Editing an antibody against an M41 peptidase domain

The surface this antibody covers is made of helices and their adjoining loops, with leucines, prolines and tryptophans lying among charged side chains. It belongs to a peptidase M41 domain-containing protein from Methylohalomonas lacus. All structures and binding changes here are computed predictions, not experimental observations.

The target sequence: MERSRQGYVDIELTAWHEAAHAVVALHHRRPVQDIRVSTRLPGDGCTRLGPRMRWPVFEPTPGNIRAVWLQTLAKYQADIRIFLAGPLAEAKLLATPLRSLGARSDLQRAERCHDFLVDAYRYLSRYCALPKPLPADWLACERRYTRRLVARPRHWQAIGAVAAALLRQRQVHAVELTALIQSALDSHRSDRTMGLFMS

The starting antibody Fv: VH: EVQLQESGTELVKPGASVKISCKASGYTFTSSLMHWVKQRPEQGLEWIGYIIPSNGATKYNEKFKVKATLTADQSSSTAYMQLNSLTSEDSAVYFCKRRLLSLDAPEYWGQGTTLTVSS VL: DIELTQSPSSLSASLGGKVTITCKASQDIDYFLGWYQHKPGKGPRLLIHYASNLAPGIPSRFRGSGSGRDYSFSISNLEGGDIATYYCLQTDSGFTFGGGTKLEIK

The two are predicted to dock like this:
């Protein structure tokens, strides 16, 4: 018997976790091929992303280095947010801080992406001054940004809709996934025609 | 149909312990959290805690951390709450509930267990 | 530990009228707030989740709104069946019910 998680995630939490990855990936225009949850073990789920754009393989020059940095930052920032989204949705459902979840592979992946960005910035900045430096609190800011993104009513409703579909079907492919997310976003938009502070 | 069947009304003496049960049916017991809520007329609703039935992990309201112990038995699809060192303050109706605040799914509550602590 | 201050503790209103109940959190709770109706002899009933979303089967005369620390709930076109105690619940950090609002209809 093999556990993919440390024993405190059930299949509903896993479905929300994977749905959050998918919704945040779509928000950042990262393709999602499918998402699934295992019926075999609680906590066993997967969001399968499409190919990441490859890093250009060429010598840095003053003419291209800023563009290379900005492309690299954009790709890895999106991936960091996608990885953080799963644990952040789970933490919200459990009404607990992210740090209380214990070890998660998604958090480790986000940290490795951040380490890569730090190294890339240091390397590329040898050639010229770069835009958008990485301050010491950069990853903490990305966690706060992603937490707010997941918590936005439109996004939270989309995550819930995808999670419900995943629980019924155990797997959702790209075409249906995109349709579910768009339908949930459109429904929420239409439901906000009057301010509820009309007291 | 999803049903949560709680154990019946309990009359107990101060200082004793009681174990309230919540039997789930109509869904996979390990698929969602089970919450416990205390209801008193003058104090309203208080969240006690939840249990994750698949692994027994729990989270408690700090007020109840010593008072209550939550467990689950997967083989019988039953969640339990043990209340210790009973006082008159523990006289209340206790509800089990399948997860709190959900999109796209109805909420399901047990019928409530009335606990009376008196000498 | 997040505290919820629910106001008022009781209300009286006329059939067909409108009431508003407020819930203030001790910190930003990022829309993770719901509203429950509780009638004697029955379990609580979810009305609004995620600050503003109607629960399944709840009529649109029930409305929720707010952000940050400050949330409101209203019932329009009051009916006799709306006599109940109403509670907010935050789920951002732990689970905390508000103190409740007892609604009476004349």
């Amino acid at each position: 018997m093999e556990r993919s998680r440390q024993g405190y995630v059930d299949i509903e939490l896993t479905a929300w976790h994977e749905a959050a990855h998918a919704v945040v990936a779509l928000h950042h225009r990262r393709p999602v091929q499918d998402i699934r949850v295992s019926t075999r073990l609680p906590g066993d789920g997967c969001t399968r992303l499409g190919p990441r754009m490859r890093w250009p393989v060429f010598e840095p020059t003053p003419g291209n280095i800023r563009a290379v940095w900005l492309q690299t930052l954009a790709k890895y920032q999106a991936d960091i947010r996608i990885f953080l989204a799963g644990p952040l949705a789970e933490a919200k459902l459990l009404a607990t801080p992210l740090r209380s979840l214990g070890a998660r592979s998604d958090l480790q992946r986000a940290e490795r992406c951040h380490d890569f960005l730090v190294d890339a910035y240091r390397y590329l900045s040898r050639y010229c001054a770069l835009p958008k430096p990485l301050p010491a609190d950069w990853l903490a800011c990305e966690r706060r940004y992603t937490r707010r993104l997941v918590a936005r009513p439109r996004h939270w409703q989309a995550i819930g809709a995808v999670a419900a579909a995943l629980l019924r079907q155990r797997q959702v492919h790209a075409v249906e996934l995109t349709a579910l997310i768009q339908s949930a976003l459109d429904s929420h938009r239409s439901d906000r025609t009057m301010g509820l502070f009309m007291s | 149909e999803v049903q949560l069947q709680e154990s019946g009304t309990e009359l107990v003496k101060p200082g004793a312990s009681v174990k309230i049960s919540c039997k789930a049916s109509g869904y996979t017991f390990t698929s969602s959290l089970m919450h416990w809520v205390k209801q008193r007329p003058e104090q309203g609703l208080e969240w006690i805690g939840y249990i994750i039935p698949s692994n027994g992990a729990t989270k408690y309201n700090e007020k109840f951390k010593v008072k209550a112990t939550l467990t689950a038995d997967q083989s019988s699809s039953t969640a339990y709450m043990q209340l210790n060192s009973l006082t008159s303050e523990d006289s209340a109706v206790y509800f089990c509930k399948r997860r709190l605040l959900s999109l796209d799914a109805p909420e399901y509550w047990g019928q409530g267990t009335t606990l009376t602590v008196s000498s | 530990d997040i505290e919820l201050t629910q106001s008022p503790s009781s209300l009286s209103a006329s059939l067909g009228g409108k009431v508003t109940i407020t819930c203030k959190a001790s910190q930003d709770i990022d829309y993770f707030l719901g509203w429950y109706q509780h009638k004697p002899g029955k379990g609580p009933r979810l009305l609004i989740h995620y600050a503003s979303n109607l629960a399944p089967g709840i009529p649109s005369r029930f409305r929720g709104s707010g952000s940050g620390r400050d949330y409101s709930f209203s019932i329009s076109n009051l009916e006799g069946g709306d006599i109940a105690t109403y509670y907010c619940l935050q789920t951002d950090s732990g689970f905390t019910f508000g103190g409740g609002t007892k609604l009476e209809i004349k």

HC and LC mark the antibody's heavy and light chains, each numbered sequentially from its first residue. Every candidate is built on, and compared with, the best design so far, called the baseline.

1. What do HC S31R + HC I52L + LC S52W do to the starting design? HC S31 grazes target D10, I11 and E12, HC I52 grazes target D10 and L94, and LC S52 has no steady contact. Predicted affinity falls, and the baseline stays. The candidate has no reliable pose, so its contacts cannot be read. Arginine and tryptophan may be too bulky in place of these serines, but that is a guess.

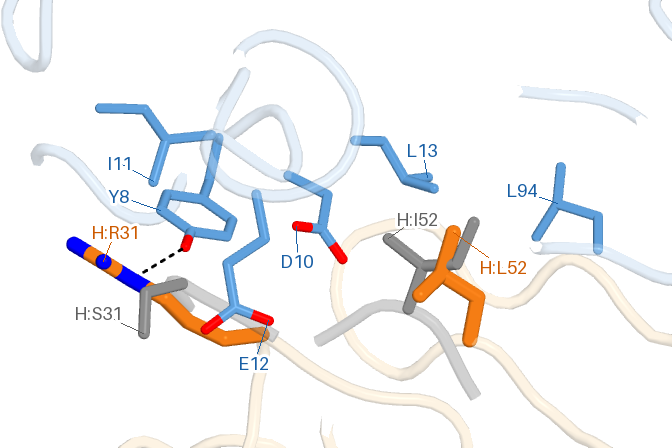
HC S31R + HC I52L near target Y8, D10, I11, E12, L13 and L94, with old side chains in gray, new ones in orange and target residues in blue. Here and below, any dashes link polar atoms that lie close in one sampled model; the text goes by what most predictions agree on, which may be fewer bonds.

2. How does LC D30L + LC S93N fare? LC D30, in CDR-L1, forms a salt bridge with target R147 and rests against target A151, while LC S93, in CDR-L3, only brushes target A95. Predicted affinity rises sharply, and both edits enter the baseline. LC L30 lies against target R147, R148 and A151, and LC N93 meets target P97. The pose also shifts, giving HC T30 and HC S31 backbone hydrogen bonds to target V9 and G7, respectively. Arginine has a hydrocarbon stem beneath its charged tip, which may explain why leucine suits this spot, although the two edits cannot be credited separately.

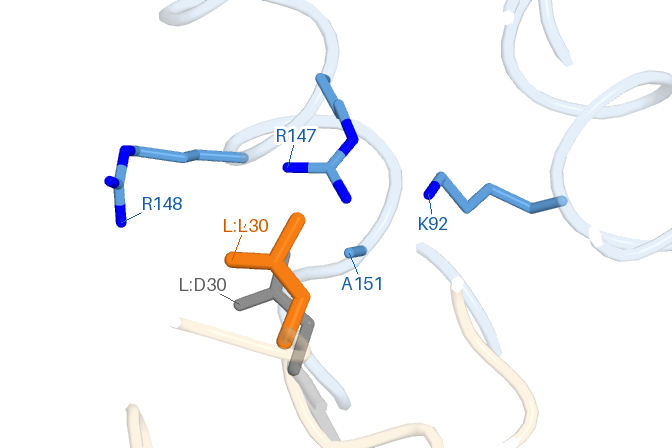
LC D30L beside target K92, R147, R148 and A151.

3. What follows from two serines, HC T30S + LC D28S? HC T30 leans on target Y8 as well as bonding to the target V9 backbone, and LC D28 now has a salt bridge with target R148. The pair is expected to reduce affinity and is set aside. HC S30 merely skims target D10, and LC S28 makes no lasting contact. In the shifted pose, HC S31 and HC S54 lose target G7 and Y8. Threonine's methyl group may help seat this edge of the interface, but the missing salt bridge could equally be responsible.

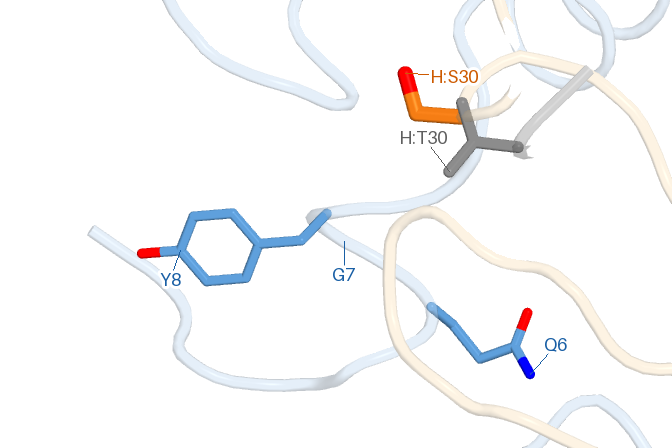
HC T30S with target Q6, G7 and Y8.

4. Where does HC S32G + LC D28Y + LC Y31D lead? HC S32 lightly touches target V9, LC D28 pairs with target R148, and LC Y31 sits against target P153. Predicted affinity falls steeply, leaving the baseline as it is. HC G32 gains a backbone hydrogen bond to target D10, but neither new LC residue holds the target, and HC T30 lets go of target Y8 and V9. Aspartate is probably a poor partner for the nonpolar proline ring, and tyrosine cannot supply the charge that paired with the arginine.

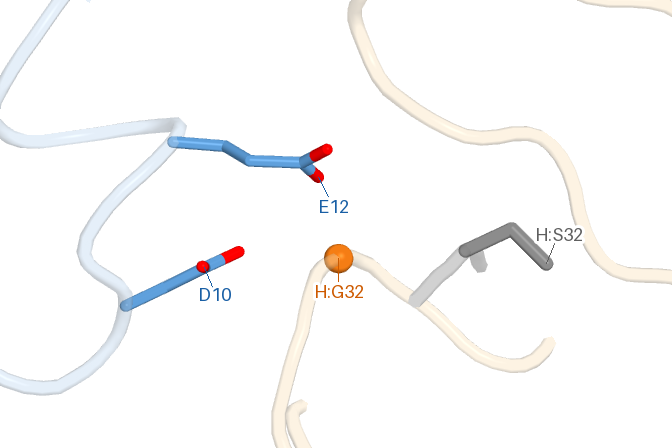
HC S32G next to target D10 and E12.

5. What about HC T28A + HC L101N + LC D92E? HC T28 just reaches target Q6, while HC L101, in CDR-H3, nestles among target V9, E12, L13 and L93. LC D92 has salt bridges to target K92 and R147, plus a backbone hydrogen bond to that lysine. These edits are expected to reduce affinity greatly, and none is kept. LC E92 retains the salt bridges without the hydrogen bond, HC A28 and HC N101 have no steady contacts, and the pose moves. The likeliest cost is putting a polar amide where leucine filled a largely hydrophobic site.

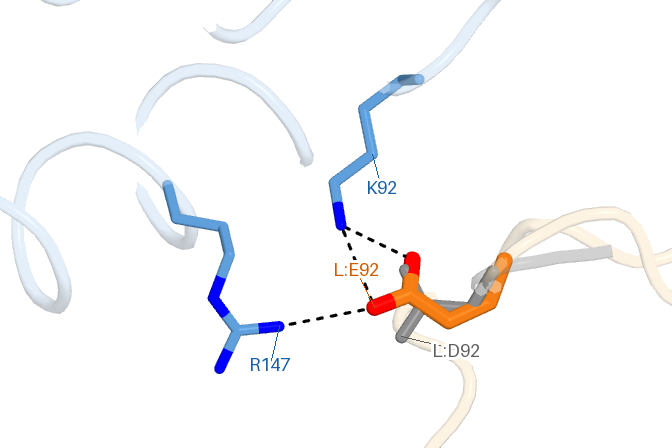
LC D92E with target K92 and R147.

6. How does the interface respond to HC L101S + LC D28H + LC Y50E? HC L101 occupies the site just described, and LC D28 pairs with target R148. LC Y50, in CDR-L2, covers target P153 and W156 and hydrogen-bonds to the target A151 backbone. There is a large fall in predicted affinity, so the baseline holds. No trustworthy pose emerges to show why. Plausibly, serine and glutamate are poor substitutes on two hydrophobic patches, and a mostly neutral histidine cannot replace the salt bridge.

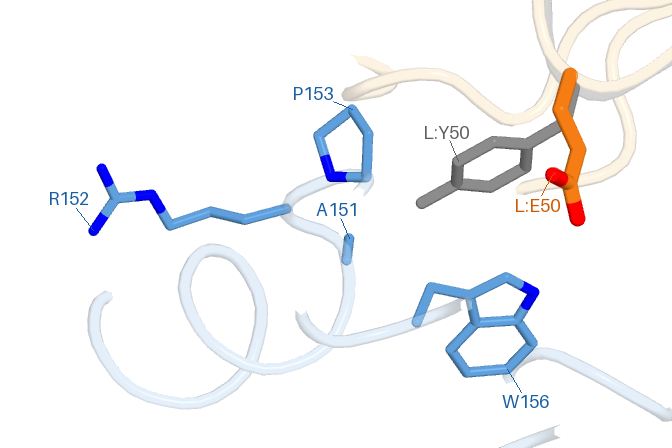
LC Y50E, laid onto the baseline's pose, near target A151, R152, P153 and W156.

7. What is the effect of HC T28K + LC D92T? HC T28 has only its faint contact with target Q6, and LC D92 engages target K92 and R147. Predicted affinity falls a long way, and the candidate is dropped. HC K28 finds no steady partner, while LC T92 only grazes target K92, A95, T96 and R147. A neutral threonine cannot balance the two basic side chains, which is the most likely explanation. HC S31 and HC K59 also lose their contacts with target G7 and A95.

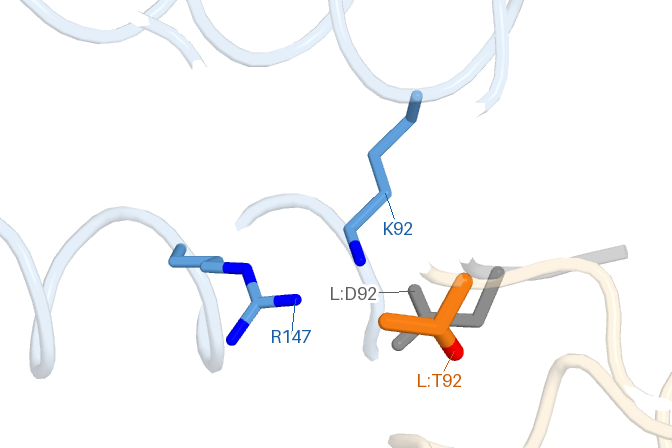
LC D92T beside target K92 and R147.

8. What happens with HC R99H + LC L30D + LC N93S? HC R99 has no steady contact in this baseline, though it paired with target E12 at the start. LC L30 lies on target R147, R148 and A151, and LC N93 on target P97. The combination is expected to reduce affinity substantially and is not carried forward. Its pose is too uncertain to interpret. The LC edits undo candidate 2, so the result fits the value of that pair, but the histidine may contribute too.

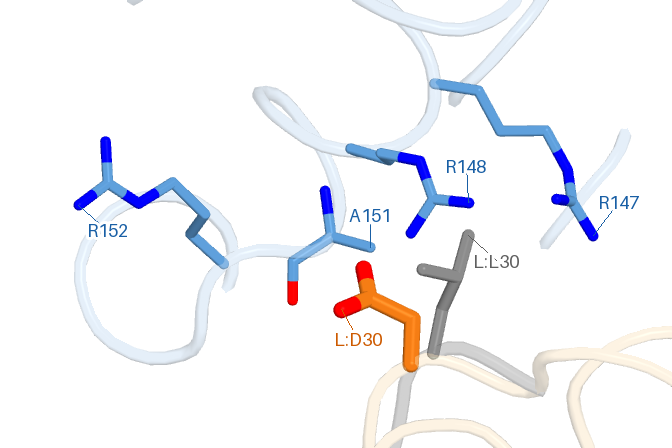
LC L30D, superimposed on the baseline's pose, with target R147, R148, A151 and R152.

9. How do three beta-branched residues, HC S31T + LC F32I + LC Y50V, perform? HC S31 touches and hydrogen-bonds to target G7. LC F32 spans target K92, A151 and W156, and LC Y50 contacts target A151, P153 and W156. Predicted affinity falls heavily, and the baseline is unchanged. HC T31 only brushes target E12, LC I32 keeps just target K92, and LC V50 still meets target P153 and W156 but lacks the hydrogen bond. The pose shifts, and HC K59 leaves target A95 and T96. The smaller LC side chains probably cover this patch less well than the rings did.

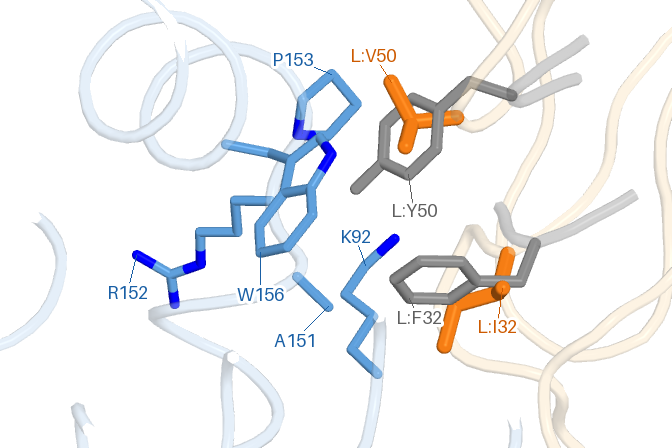
LC Y50V + LC F32I among target K92, A151, R152, P153 and W156.

10. What comes of HC S31A + LC T91S? HC S31 has its contacts with target G7, and LC T91 lightly touches target K92 and A95. Predicted affinity rises, making this the new baseline. HC A31 gives up target G7 and only skims target Y8, V9 and E12, while LC S91 touches what the threonine did. HC K59 loses target A95. These contacts do not explain the gain, though they suggest that HC S31's bond to target G7 is dispensable.

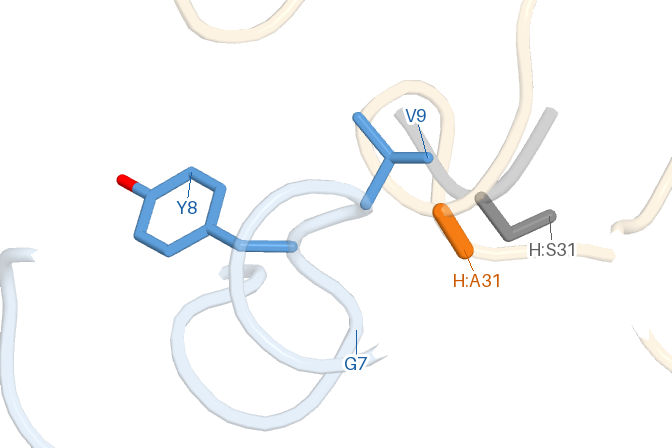
HC S31A near target G7, Y8 and V9.

11. And two tyrosines, LC F32Y + LC N93Y? LC F32 rests on target K92, A151 and W156, and LC N93 on target P97. This candidate is expected to reduce affinity, so neither edit stays. LC Y93 spreads over target T96, P97 and R147, but LC Y32 loses target W156 while keeping the lysine and alanine. The added hydroxyl may push the ring away from the tryptophan, although the larger residue at LC 93 could also be at fault.

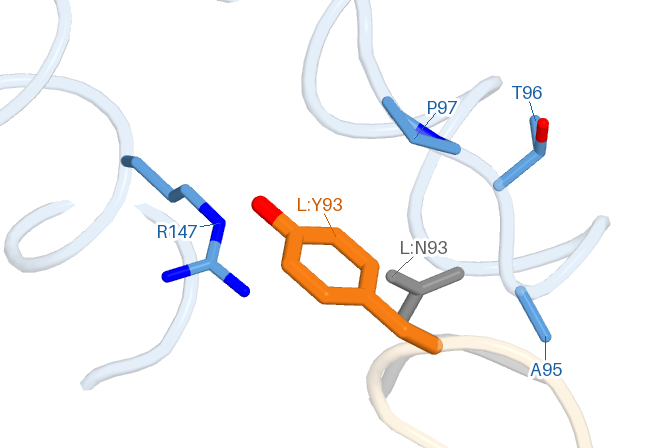
LC N93Y with target A95, T96, P97 and R147.

12. What does HC T28N + HC A31S bring? HC T28 now has no steady contact, and HC A31 skims target Y8, V9 and E12. Predicted affinity is essentially unchanged, and the baseline remains. HC N28 stays clear of the target, while HC S31 grazes target V9 and E12. Alanine and serine look roughly interchangeable here, which hints that LC T91S mattered more in candidate 10, without proving it.

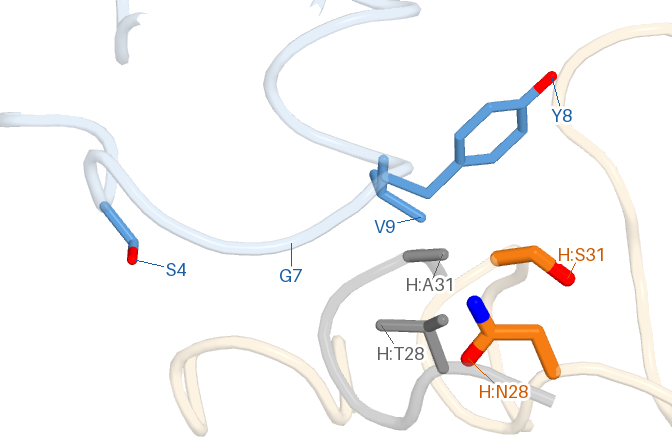
HC A31S + HC T28N near target S4, G7, Y8 and V9.

13. How does HC A31S + HC A57R + LC Y31I compare? HC A31 has the same light contacts, HC A57 in CDR-H2 has no steady partner, and LC Y31 lies against target P153. Together the edits are expected to enhance affinity, and all three join the baseline. LC I31 reaches target A151, P153 and W156, while neighboring LC Y50 gives up target P153 and its hydrogen bond to target A151. HC S31 still only grazes the surface, and HC R57 makes no steady contact. Elsewhere, HC T30 and HC N55 gain hydrogen bonds to target G7 and D10, and HC K59 regains target A95. Isoleucine's fit to the nonpolar patch is a plausible cause, though it is never tested alone.

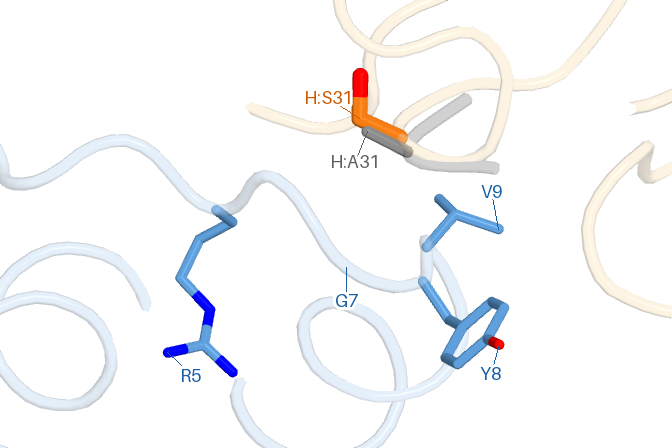
HC A31S beside target R5, G7, Y8 and V9.

14. What results from HC I52V + HC S54N + LC F32Y? HC I52 brushes target V9, D10 and L94, HC S54 rests on target Y8, and LC F32 spans target K92, A151 and W156. Predicted affinity falls sharply, and the edits are discarded. HC N54 keeps target Y8 and adds a hydrogen bond to target D10, but HC V52 no longer reaches target L94, and LC Y32 again misses target W156. HC S102, HC L103 and LC L30 lose target E12, G160 and A151, respectively. The repeated loss of the tryptophan contact suggests that the hydroxyl is unwelcome, though the HC edits may add to the fall.

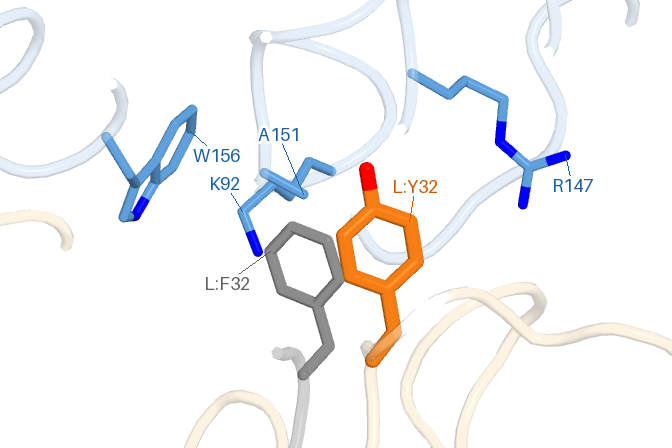
LC F32Y with target K92, R147, A151 and W156.

The best design overall is candidate 13, which differs from the start by HC A57R + LC D30L + LC Y31I + LC T91S + LC S93N. Its modelled interface is confident, and its predicted affinity is far higher than the starting design's.

Its sequence: VH: EVQLQESGTELVKPGASVKISCKASGYTFTSSLMHWVKQRPEQGLEWIGYIIPSNGRTKYNEKFKVKATLTADQSSSTAYMQLNSLTSEDSAVYFCKRRLLSLDAPEYWGQGTTLTVSS VL: DIELTQSPSSLSASLGGKVTITCKASQDILIFLGWYQHKPGKGPRLLIHYASNLAPGIPSRFRGSGSGRDYSFSISNLEGGDIATYYCLQSDNGFTFGGGTKLEIK

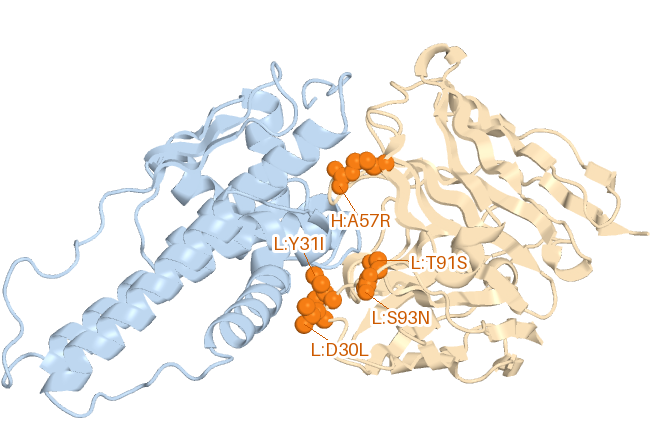
The whole final complex, with the target in pale blue, the binder in pale orange and side chains that differ from the start as orange spheres.

So what does this target want from a binder? Because edits always come in groups, each preference is an inference. The predictions favor hydrophobic coverage of target A151, P153, W156 and the nearby arginine stems, with leucine at LC 30, isoleucine at LC 31, phenylalanine at LC 32 and tyrosine at LC 50. They favor aspartate at LC 92, facing target K92 and R147, and give weaker support to aspartate at LC 28. LC N93 meets target P97, while LC G94 and LC F95 hold target A95.

On the heavy chain, the predictions favor leucine at HC 101 among target V9, L13 and L93, threonine at HC 30 along target G7 to V9, and a small alanine or serine at HC 31. HC Y50 on target L94 and HC L103 on target W16 also carry the interface, though neither is edited. The changes to avoid, going by these predictions, are polar residues at HC 101, acidic ones at LC 30, 31 or 50, tyrosine or isoleucine at LC 32, and loss of the negative charge at LC 92.